# Review of a 66-residue minibinder against an Acetobacteraceae Smr domain-containing protein

## The starting design and how it sat

The target was the Smr domain-containing protein from Acetobacteraceae, possibly a single domain of it. Everything below, structures and outcomes alike, was computed rather than measured in a laboratory.

Target sequence: MPIPADSTDPHSPTDAAMTLLTRPARIHAILRQSSEHDGGLLDAVGASTEDRVLVVGGSTADLLCASVRRGCRAATGVCRAPAHPDAAEVVLAPRVASLEQAEEIACCARKALRQGSHEGRLAMRLRGAHPRHLARRLVSRLQALGYARLRLRHGAGQALVITGRFPVLSPVA

Starting binder sequence: SRRYLEVEYYDGGILVLVIFIEIADDGKIDPRVNIDPDGMTEEAVEILRKVLAVLEEMAEERAAAQ

The two are predicted to dock like this:
Amino acid sequence: MPIPADSTDPHSPTDAAMTLLTRPARIHAILRQSSEHDGGLLDAVGASTEDRVLVVGGSTADLLCASVRRGCRAATGVCRAPAHPDAAEVVLAPRVASLEQAEEIACCARKALRQGSHEGRLAMRLRGAHPRHLARRLVSRLQALGYARLRLRHGAGQALVITGRFPVLSPVA
Amino acid sequence: SRRYLEVEYYDGGILVLVIFIEIADDGKIDPRVNIDPDGMTEEAVEILRKVLAVLEEMAEERAAAQ
Repeated sequence: MPIPADSTDPHSPTDAAMTLLTRPARIHAILRQSSEHDGGLLDAVGASTEDRVLVVGGSTADLLCASVRRGCRAATGVCRAPAHPDAAEVVLAPRVASLEQAEEIACCARKALRQGSHEGRLAMRLRGAHPRHLARRLVSRLQALGYARLRLRHGAGQALVITGRFPVLSPVA
Repeated sequence: SRRYLEVEYYDGGILVLVIFIEIADDGKIDPRVNIDPDGMTEEAVEILRKVLAVLEEMAEERAAAQ
């Protein structure tokens, strides 16, 4: 059962009320720790002021904020992978828990990165029970989609991040 | 020589929130916010609050550097 943020639950006796009073501080510490590491996805792909950043999936706020602080050209958050994304040079997925979700995001990201003005980059933070298993399966799928220089790195805690690059297909002017 | 950056948030393909950020040469930061009030989800509110807080921090940092 997740910790309820608005827990005035009548099933919670006085001891539970004391526990509830300390739960918000614990939740804040966990969320603060998580947001302190979201800039890590931008670091992992070398995002800069020349990049348009697309963030796909839930919990987009921290990466959008980190993109602003970094001075990126644009930062767009979407709760689900759109069928027709706008151009981007960087695509970030902070919460990827399944191969199906990862493939959907990677296909969307490919469409955005193909439109980019320079070499595209993708980063996915892998979640769930078996993120290394997910990563192994995902490497071959990303290669098939045209991603190159795939890397796995450990973030803070046990977060596993896969990054890749997408070559520029735009004609040279 | 002003710099611009834009934050957008889409929910279900609908543009819910735009924060257009103008940064002047003197370091002043001027955010302009456009909201679809029907689309103000918890995520959109969180984005707005956090981006404005970051811009305030950036403005303080730029003032201190001058």

The starting binder used two elements. Its strand 1 ran alongside the target's strand, with the backbones of Glu6, Glu8 and Tyr10 hydrogen-bonded to target residues between Arg73 and Cys79. Its helix 1 lay against the target helix that carries Thr60 to Arg69. There, binder Ile47 packed on target Ala61 and Leu64, Lys50 paired with Asp62, and Glu57 and Glu61 both formed salt bridges with Arg69.

Each design below was compared with the incumbent, the best design up to that point, and replaced it only if predicted to be better.

## Around target Val68 and Arg69

The first design carried E61Y, near the end of helix 1. The substitution appeared detrimental to predicted binding, and the incumbent stayed. Glu61 had formed a salt bridge with target Arg69, whereas Tyr61 settled on no lasting target contact. Binder Met58 also lost its packing on Arg69, although Val51 gained packing on Val68. A likely reason is that the bulky, rigid ring found no good resting place here.

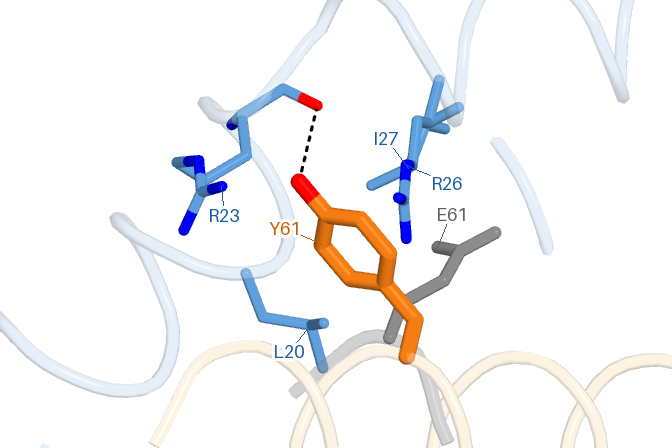
Close-up of E61Y, with the old binder in gray laid onto the new pose, the new side chain in orange, and target residues Leu20, Arg23, Arg26 and Ile27 in blue. These views use one predicted model apiece and draw its polar contacts as dashes; the text goes by what most predictions agree on, which may be fewer bonds.

The next design carried V51P, in the middle of helix 1. As a result of V51P, predicted affinity decreased by a large margin, and the incumbent stayed. Val51 had made only light contact with target Cys65 and Val68. With Pro51, the model could not settle on a trustworthy arrangement of the complex. Proline disrupts helices, which probably explains the loss better than any single missing contact.

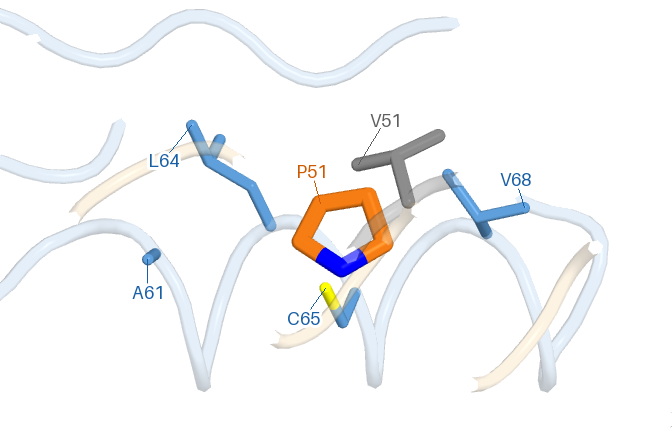
Close-up of V51P laid onto the earlier design's pose, with target residues Ala61, Leu64, Cys65 and Val68.

M58E came next, one helical turn before the end of the same interface. Per the model, M58E probably lowered affinity for the target, and by a large margin, so it was dropped. Met58 had packed on target Arg69, but Glu58 held no steady contact there despite its opposite charge. Glu61 lost its salt bridge with Arg69 and Ile21 its packing on Val68, while Val51 gained packing on Val68. It seems a charged side chain was a poor substitute for a greasy one here.

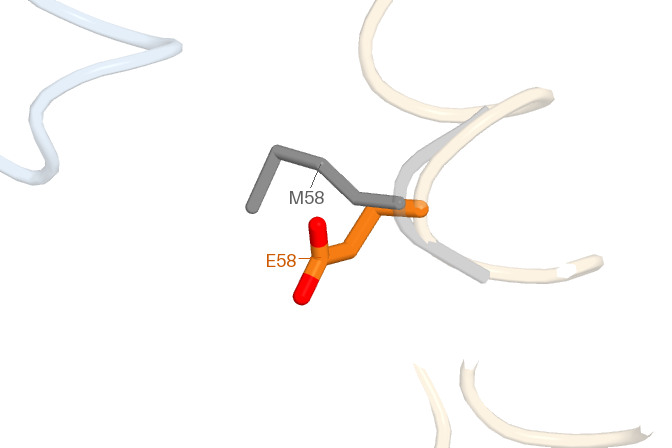
Close-up of M58E, with the old binder laid onto the new pose and no target residue near enough to be drawn.

The following design placed V7W on strand 1. With V7W, the complex was predicted to be much less stable, and the incumbent stayed. Val7 had lightly touched target Leu64, Val68 and Ala75. Trp7 left the model without a dependable pose. The inference is one of size: tryptophan is far larger than valine, and the space beside these residues probably could not take it.

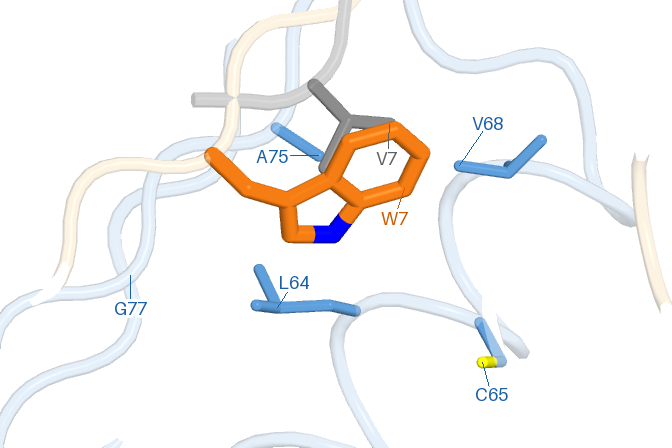
Close-up of V7W, with target residues Leu64, Cys65, Val68, Ala75 and Gly77.

Position 58 was then revisited with M58Y. This substitution appeared detrimental to predicted binding, and it was not kept. Like Glu58, Tyr58 lost the packing on target Arg69 and held no steady contact of its own, and Glu61 again lost its salt bridge with Arg69. Tyrosine's rigid ring was probably a poorer fit than methionine's slim, flexible chain.

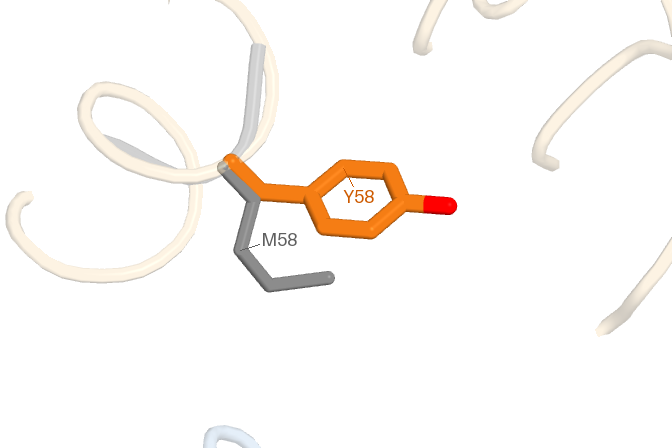
Close-up of M58Y, with the old binder laid onto the new pose and no target residue near enough to be drawn.

## Strand 1, its loop and the facing helix

E6V changed a strand 1 residue. As a result of E6V, predicted affinity increased, and this design became the incumbent. The backbone hydrogen bonds from position 6 to target Arg73 and Ala75 were the same before and after, and Glu8 gained a hydrogen bond to Thr76. Valine is well suited to strands, which may have helped, but the contacts do not fully explain the gain.

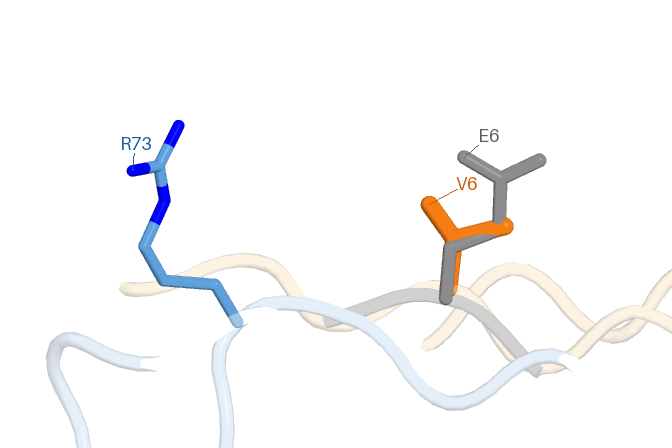
Close-up of E6V, with the old binder laid onto the new pose and target residue Arg73.

E8R was then added to E6V. Per the model, E8R probably boosted affinity for the target, and it was carried forward. Glu8 had sat close to target Asp86, which has the same charge. Arg8 kept the backbone hydrogen bonds with Ala75 and Gly77 and the packing on Thr76, but gave up the hydrogen bond to Thr76, and Leu5 lost its packing on Cys72. Relief from the like-charge pairing is the most plausible reason.

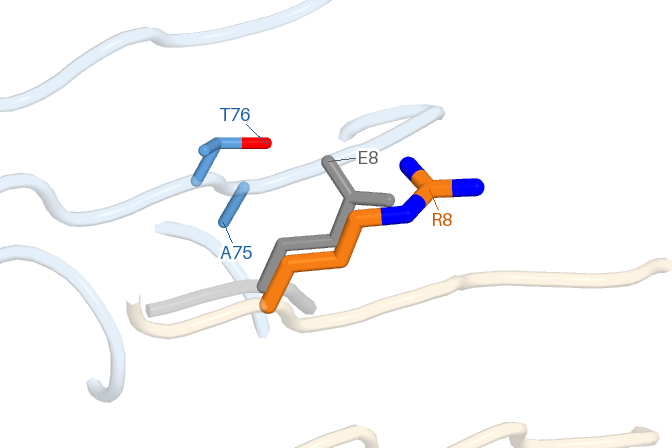
Close-up of E8R, with target residues Ala75 and Thr76.

D11R changed the far end of strand 1. With D11R, the complex was predicted to be about as stable as before, so the incumbent, with E6V and E8R, stayed. Both Asp11 and Arg11 packed on target Cys79. Tyr9 gained packing on Cys79, while Glu43 lost a hydrogen bond to the backbone of Ala61. Cys79 offers no charged partner, which may be why reversing the charge mattered little.

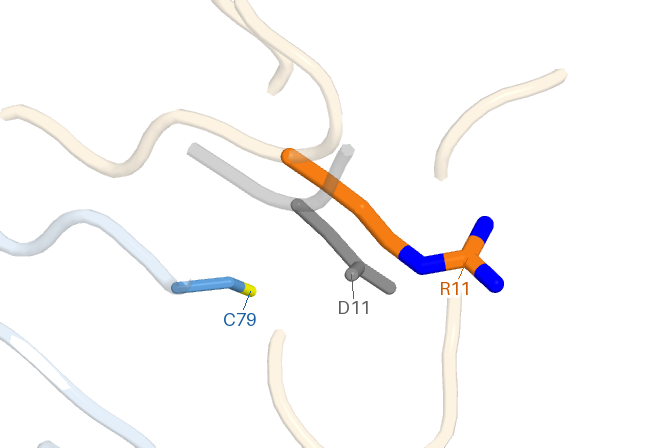
Close-up of D11R, with target residue Cys79.

G12M followed, in the loop just after strand 1. It appeared inconsequential for predicted binding, and it was not adopted. Gly12 only grazed target Cys79, and so did Met12. The extra greasy bulk apparently found no surface to cover.

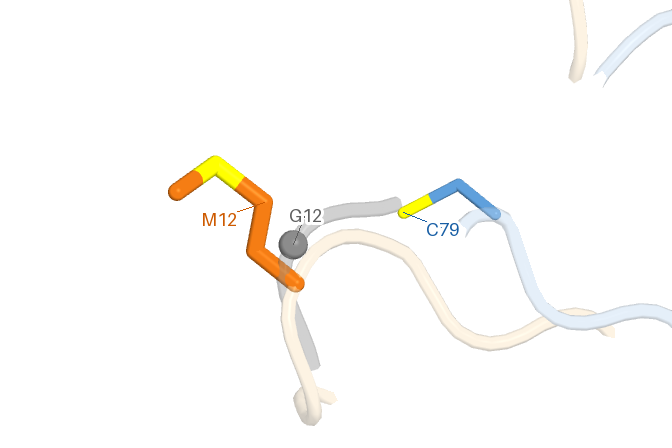
Close-up of G12M, with target residue Cys79.

Across the interface on helix 1, the next design carried E57D. As a result of E57D, predicted affinity held, and the incumbent stayed. In the incumbent, Glu57 packed on target Arg69; Asp57 formed a salt bridge with it. The two side chains carry the same charge and differ little in length, which fits the flat result.

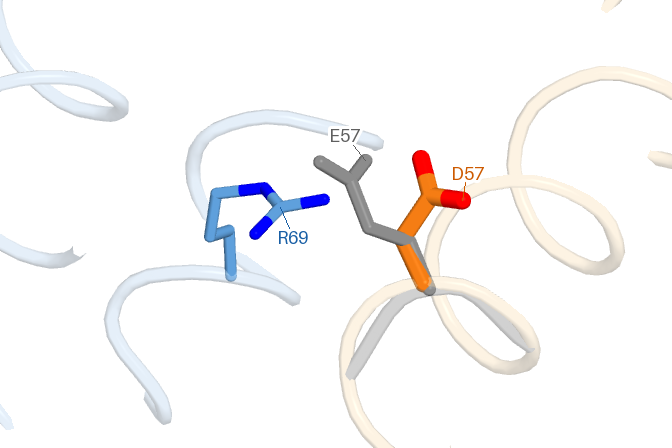
Close-up of E57D, with the old binder laid onto the new pose and target residue Arg69.

G12D returned to the loop. Per the model, G12D probably did not alter affinity for the target, and it was left out. Where Gly12 had only grazed Cys79, Asp12 formed a salt bridge with target Arg80. A salt bridge in a loop can cost about as much in lost water contacts as it returns, which may be the case here.

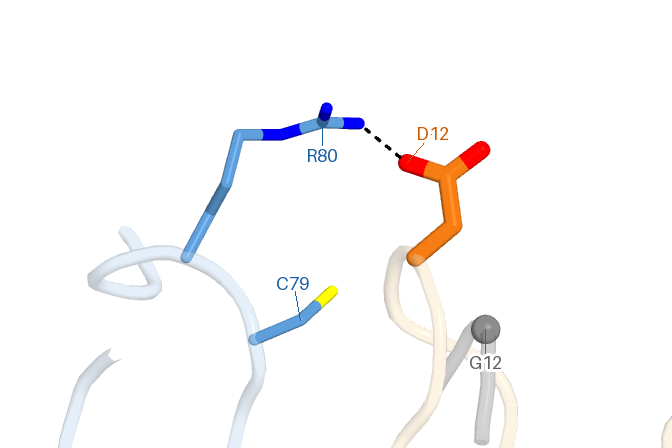
Close-up of G12D, with target residues Cys79 and Arg80.

E61M reopened position 61. With E61M, the complex was predicted to be about as stable as before, and the incumbent stayed. The salt bridge between Glu61 and target Arg69 vanished, Met61 held no steady contact, and Met58 lost its packing on Arg69. The pose shifted, and Leu5 gained packing on Cys72. That gain may have offset the losses.

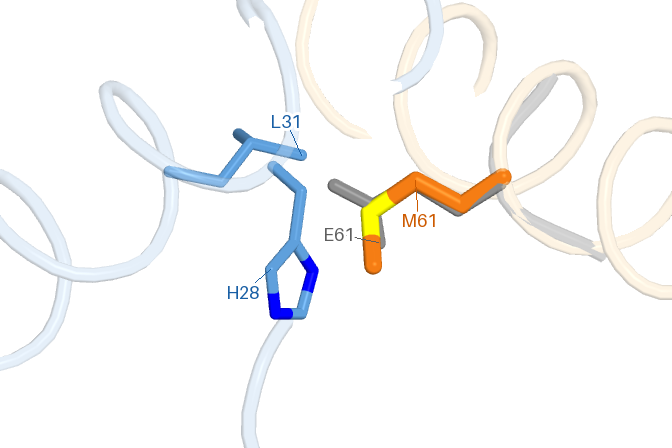
Close-up of E61M, with the old binder laid onto the new pose and target residues His28 and Leu31.

E61R went further and reversed the charge. It appeared inconsequential for predicted binding and was not kept. Arg61 lost the salt bridge and had no steady contact, Met58 again lost its packing on Arg69, and Leu5 again gained packing on Cys72. Arginine is flexible enough to turn away from the like charge of Arg69, which may explain why it did no harm.

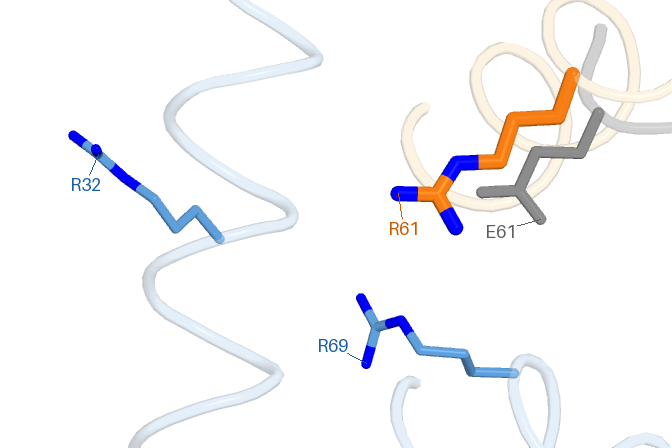
Close-up of E61R, with target residues Arg32 and Arg69.

E57R made the same reversal at position 57. As a result of E57R, predicted affinity held, and the incumbent stayed. Glu57 had packed on target Arg69, while Arg57 only brushed it, and the pose shifted. Here too, a long, flexible side chain could probably avoid its like-charged neighbor.

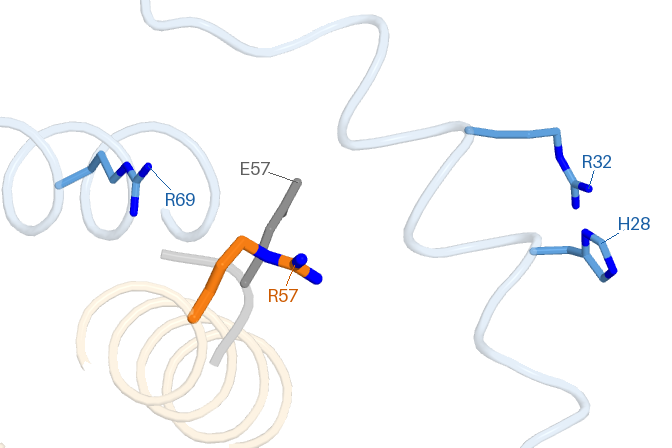
Close-up of E57R, with target residues His28, Arg32 and Arg69.

## The Gly71 loop and the outlying positions

L5Q changed the strand 1 residue facing the target's loop. Per the model, L5Q probably boosted affinity for the target, and it joined E6V and E8R in the incumbent. Leu5 had packed on target Val68 and Gly71. Gln5 kept the packing on Gly71, and its side chain hydrogen-bonded to the backbone of Val68 and Cys72. A polar side chain probably suits the exposed backbone here better than a greasy one.

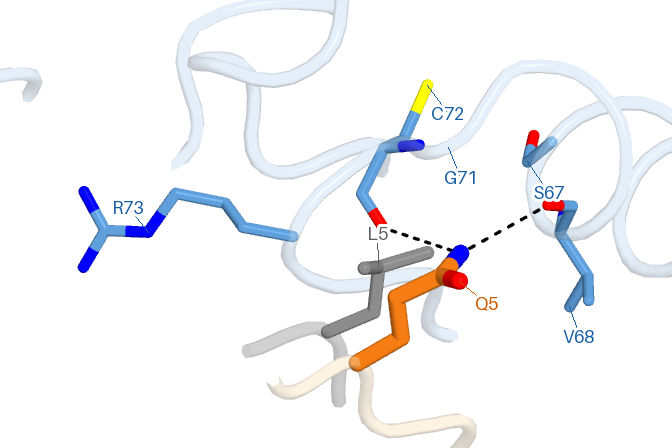
Close-up of L5Q, with target residues Ser67, Val68, Gly71, Cys72 and Arg73.

The next design combined R2S, E57D and E60A. With all three, the complex was predicted to be about as stable as before, and none was adopted. Position 2 had no steady target contact before or after. Glu57 had contacted His28 and formed a salt bridge with Arg69, whereas Asp57 only brushed Arg69. Glu60's light touch on Pro24 disappeared with Ala60, and Ala53 lost its packing on Leu31. Aspartate's shorter reach may explain the thinner contacts at 57, but the separate effects cannot be told apart.

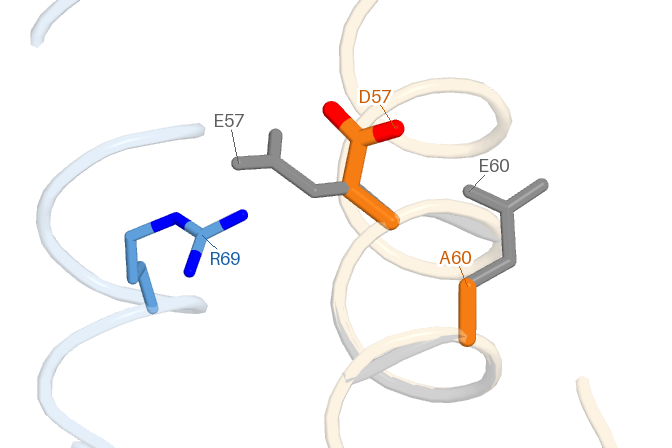
Close-up of E57D and E60A, with the old binder laid onto the new pose and target residue Arg69.

R32E changed a strand 3 residue. It appeared inconsequential for predicted binding, and the incumbent stayed. Neither Arg32 nor Glu32 held a steady target contact, which probably explains the flat result. Elsewhere, Asp11 gained packing on Cys79, and Glu43 gained a hydrogen bond to the backbone of Ser59.

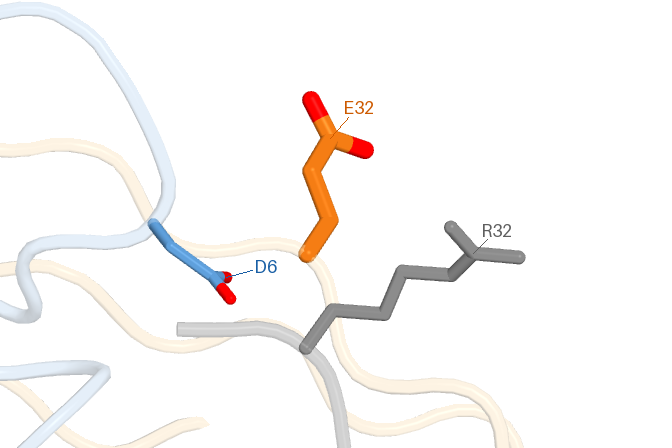
Close-up of R32E, with target residue Asp6.

## Helix 1 over target Asp62

This design combined V18Q, V45H and K50R. As a result of the three together, predicted affinity increased, and all were carried forward. Positions 18 and 45 held no steady target contact before or after. Lys50 had paired with target Asp62 and packed on Cys65; Arg50 kept the salt bridge and packed on Ala61 and Asp62. Tyr9 and Ile47 gained packing on Thr60, while Glu43 lost its hydrogen bond to the backbone of Ala61 and Ala53 its packing on Leu31. Arginine's broader charged group may have helped, but the gain cannot be assigned to any one substitution.

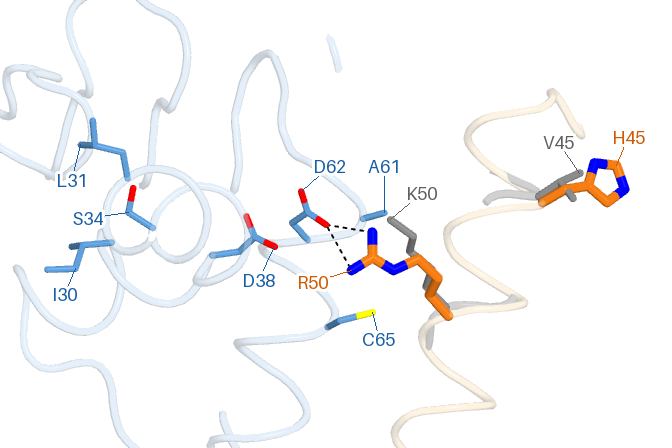
Close-up of K50R and V45H, with target residues Ile30, Leu31, Ser34, Asp38, Ala61, Asp62 and Cys65.

## The best design

That last design was the best overall, and was predicted to be far better than the start. It carried L5Q, E6V, E8R, V18Q, V45H and K50R, and its interface was modelled with confidence.

Final binder sequence: SRRYQVVRYYDGGILVLQIFIEIADDGKIDPRVNIDPDGMTEEAHEILRRVLAVLEEMAEERAAAQ

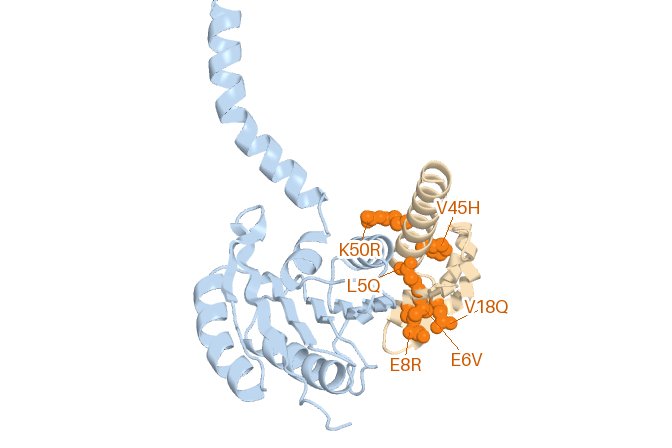
The whole final complex, with the target in pale blue, the binder in pale orange, and the side chains that differ from the start as orange spheres.

## What this target wants from a binder

The predictions favor a strand paired with target residues Arg73 to Gly77, and a helix against Thr60 to Arg69. On the strand, they favor a polar side chain at position 5, able to hydrogen-bond to the backbone around the Gly71 loop, valine over glutamate at 6, and arginine over glutamate at 8, near Asp86. Position 7 should stay small, since tryptophan there was predicted to do great harm.

On the helix, the predictions favor greasy Ile47 against Ala61 and Leu64, and a positive charge at 50 to pair with Asp62. Arginine at 50 came with a gain, but only alongside two other substitutions. Methionine was favored at 58 over both glutamate and tyrosine, and proline at 51 is to be avoided.

The acids facing Arg69 looked less critical. Position 57 tolerated aspartate and arginine, and position 61 tolerated methionine and arginine in the improved background, though tyrosine at 61 was predicted to hurt in the starting one. Changes at 11, 12 and 32 made little predicted difference, so the strand's core and the helix face deserve attention first.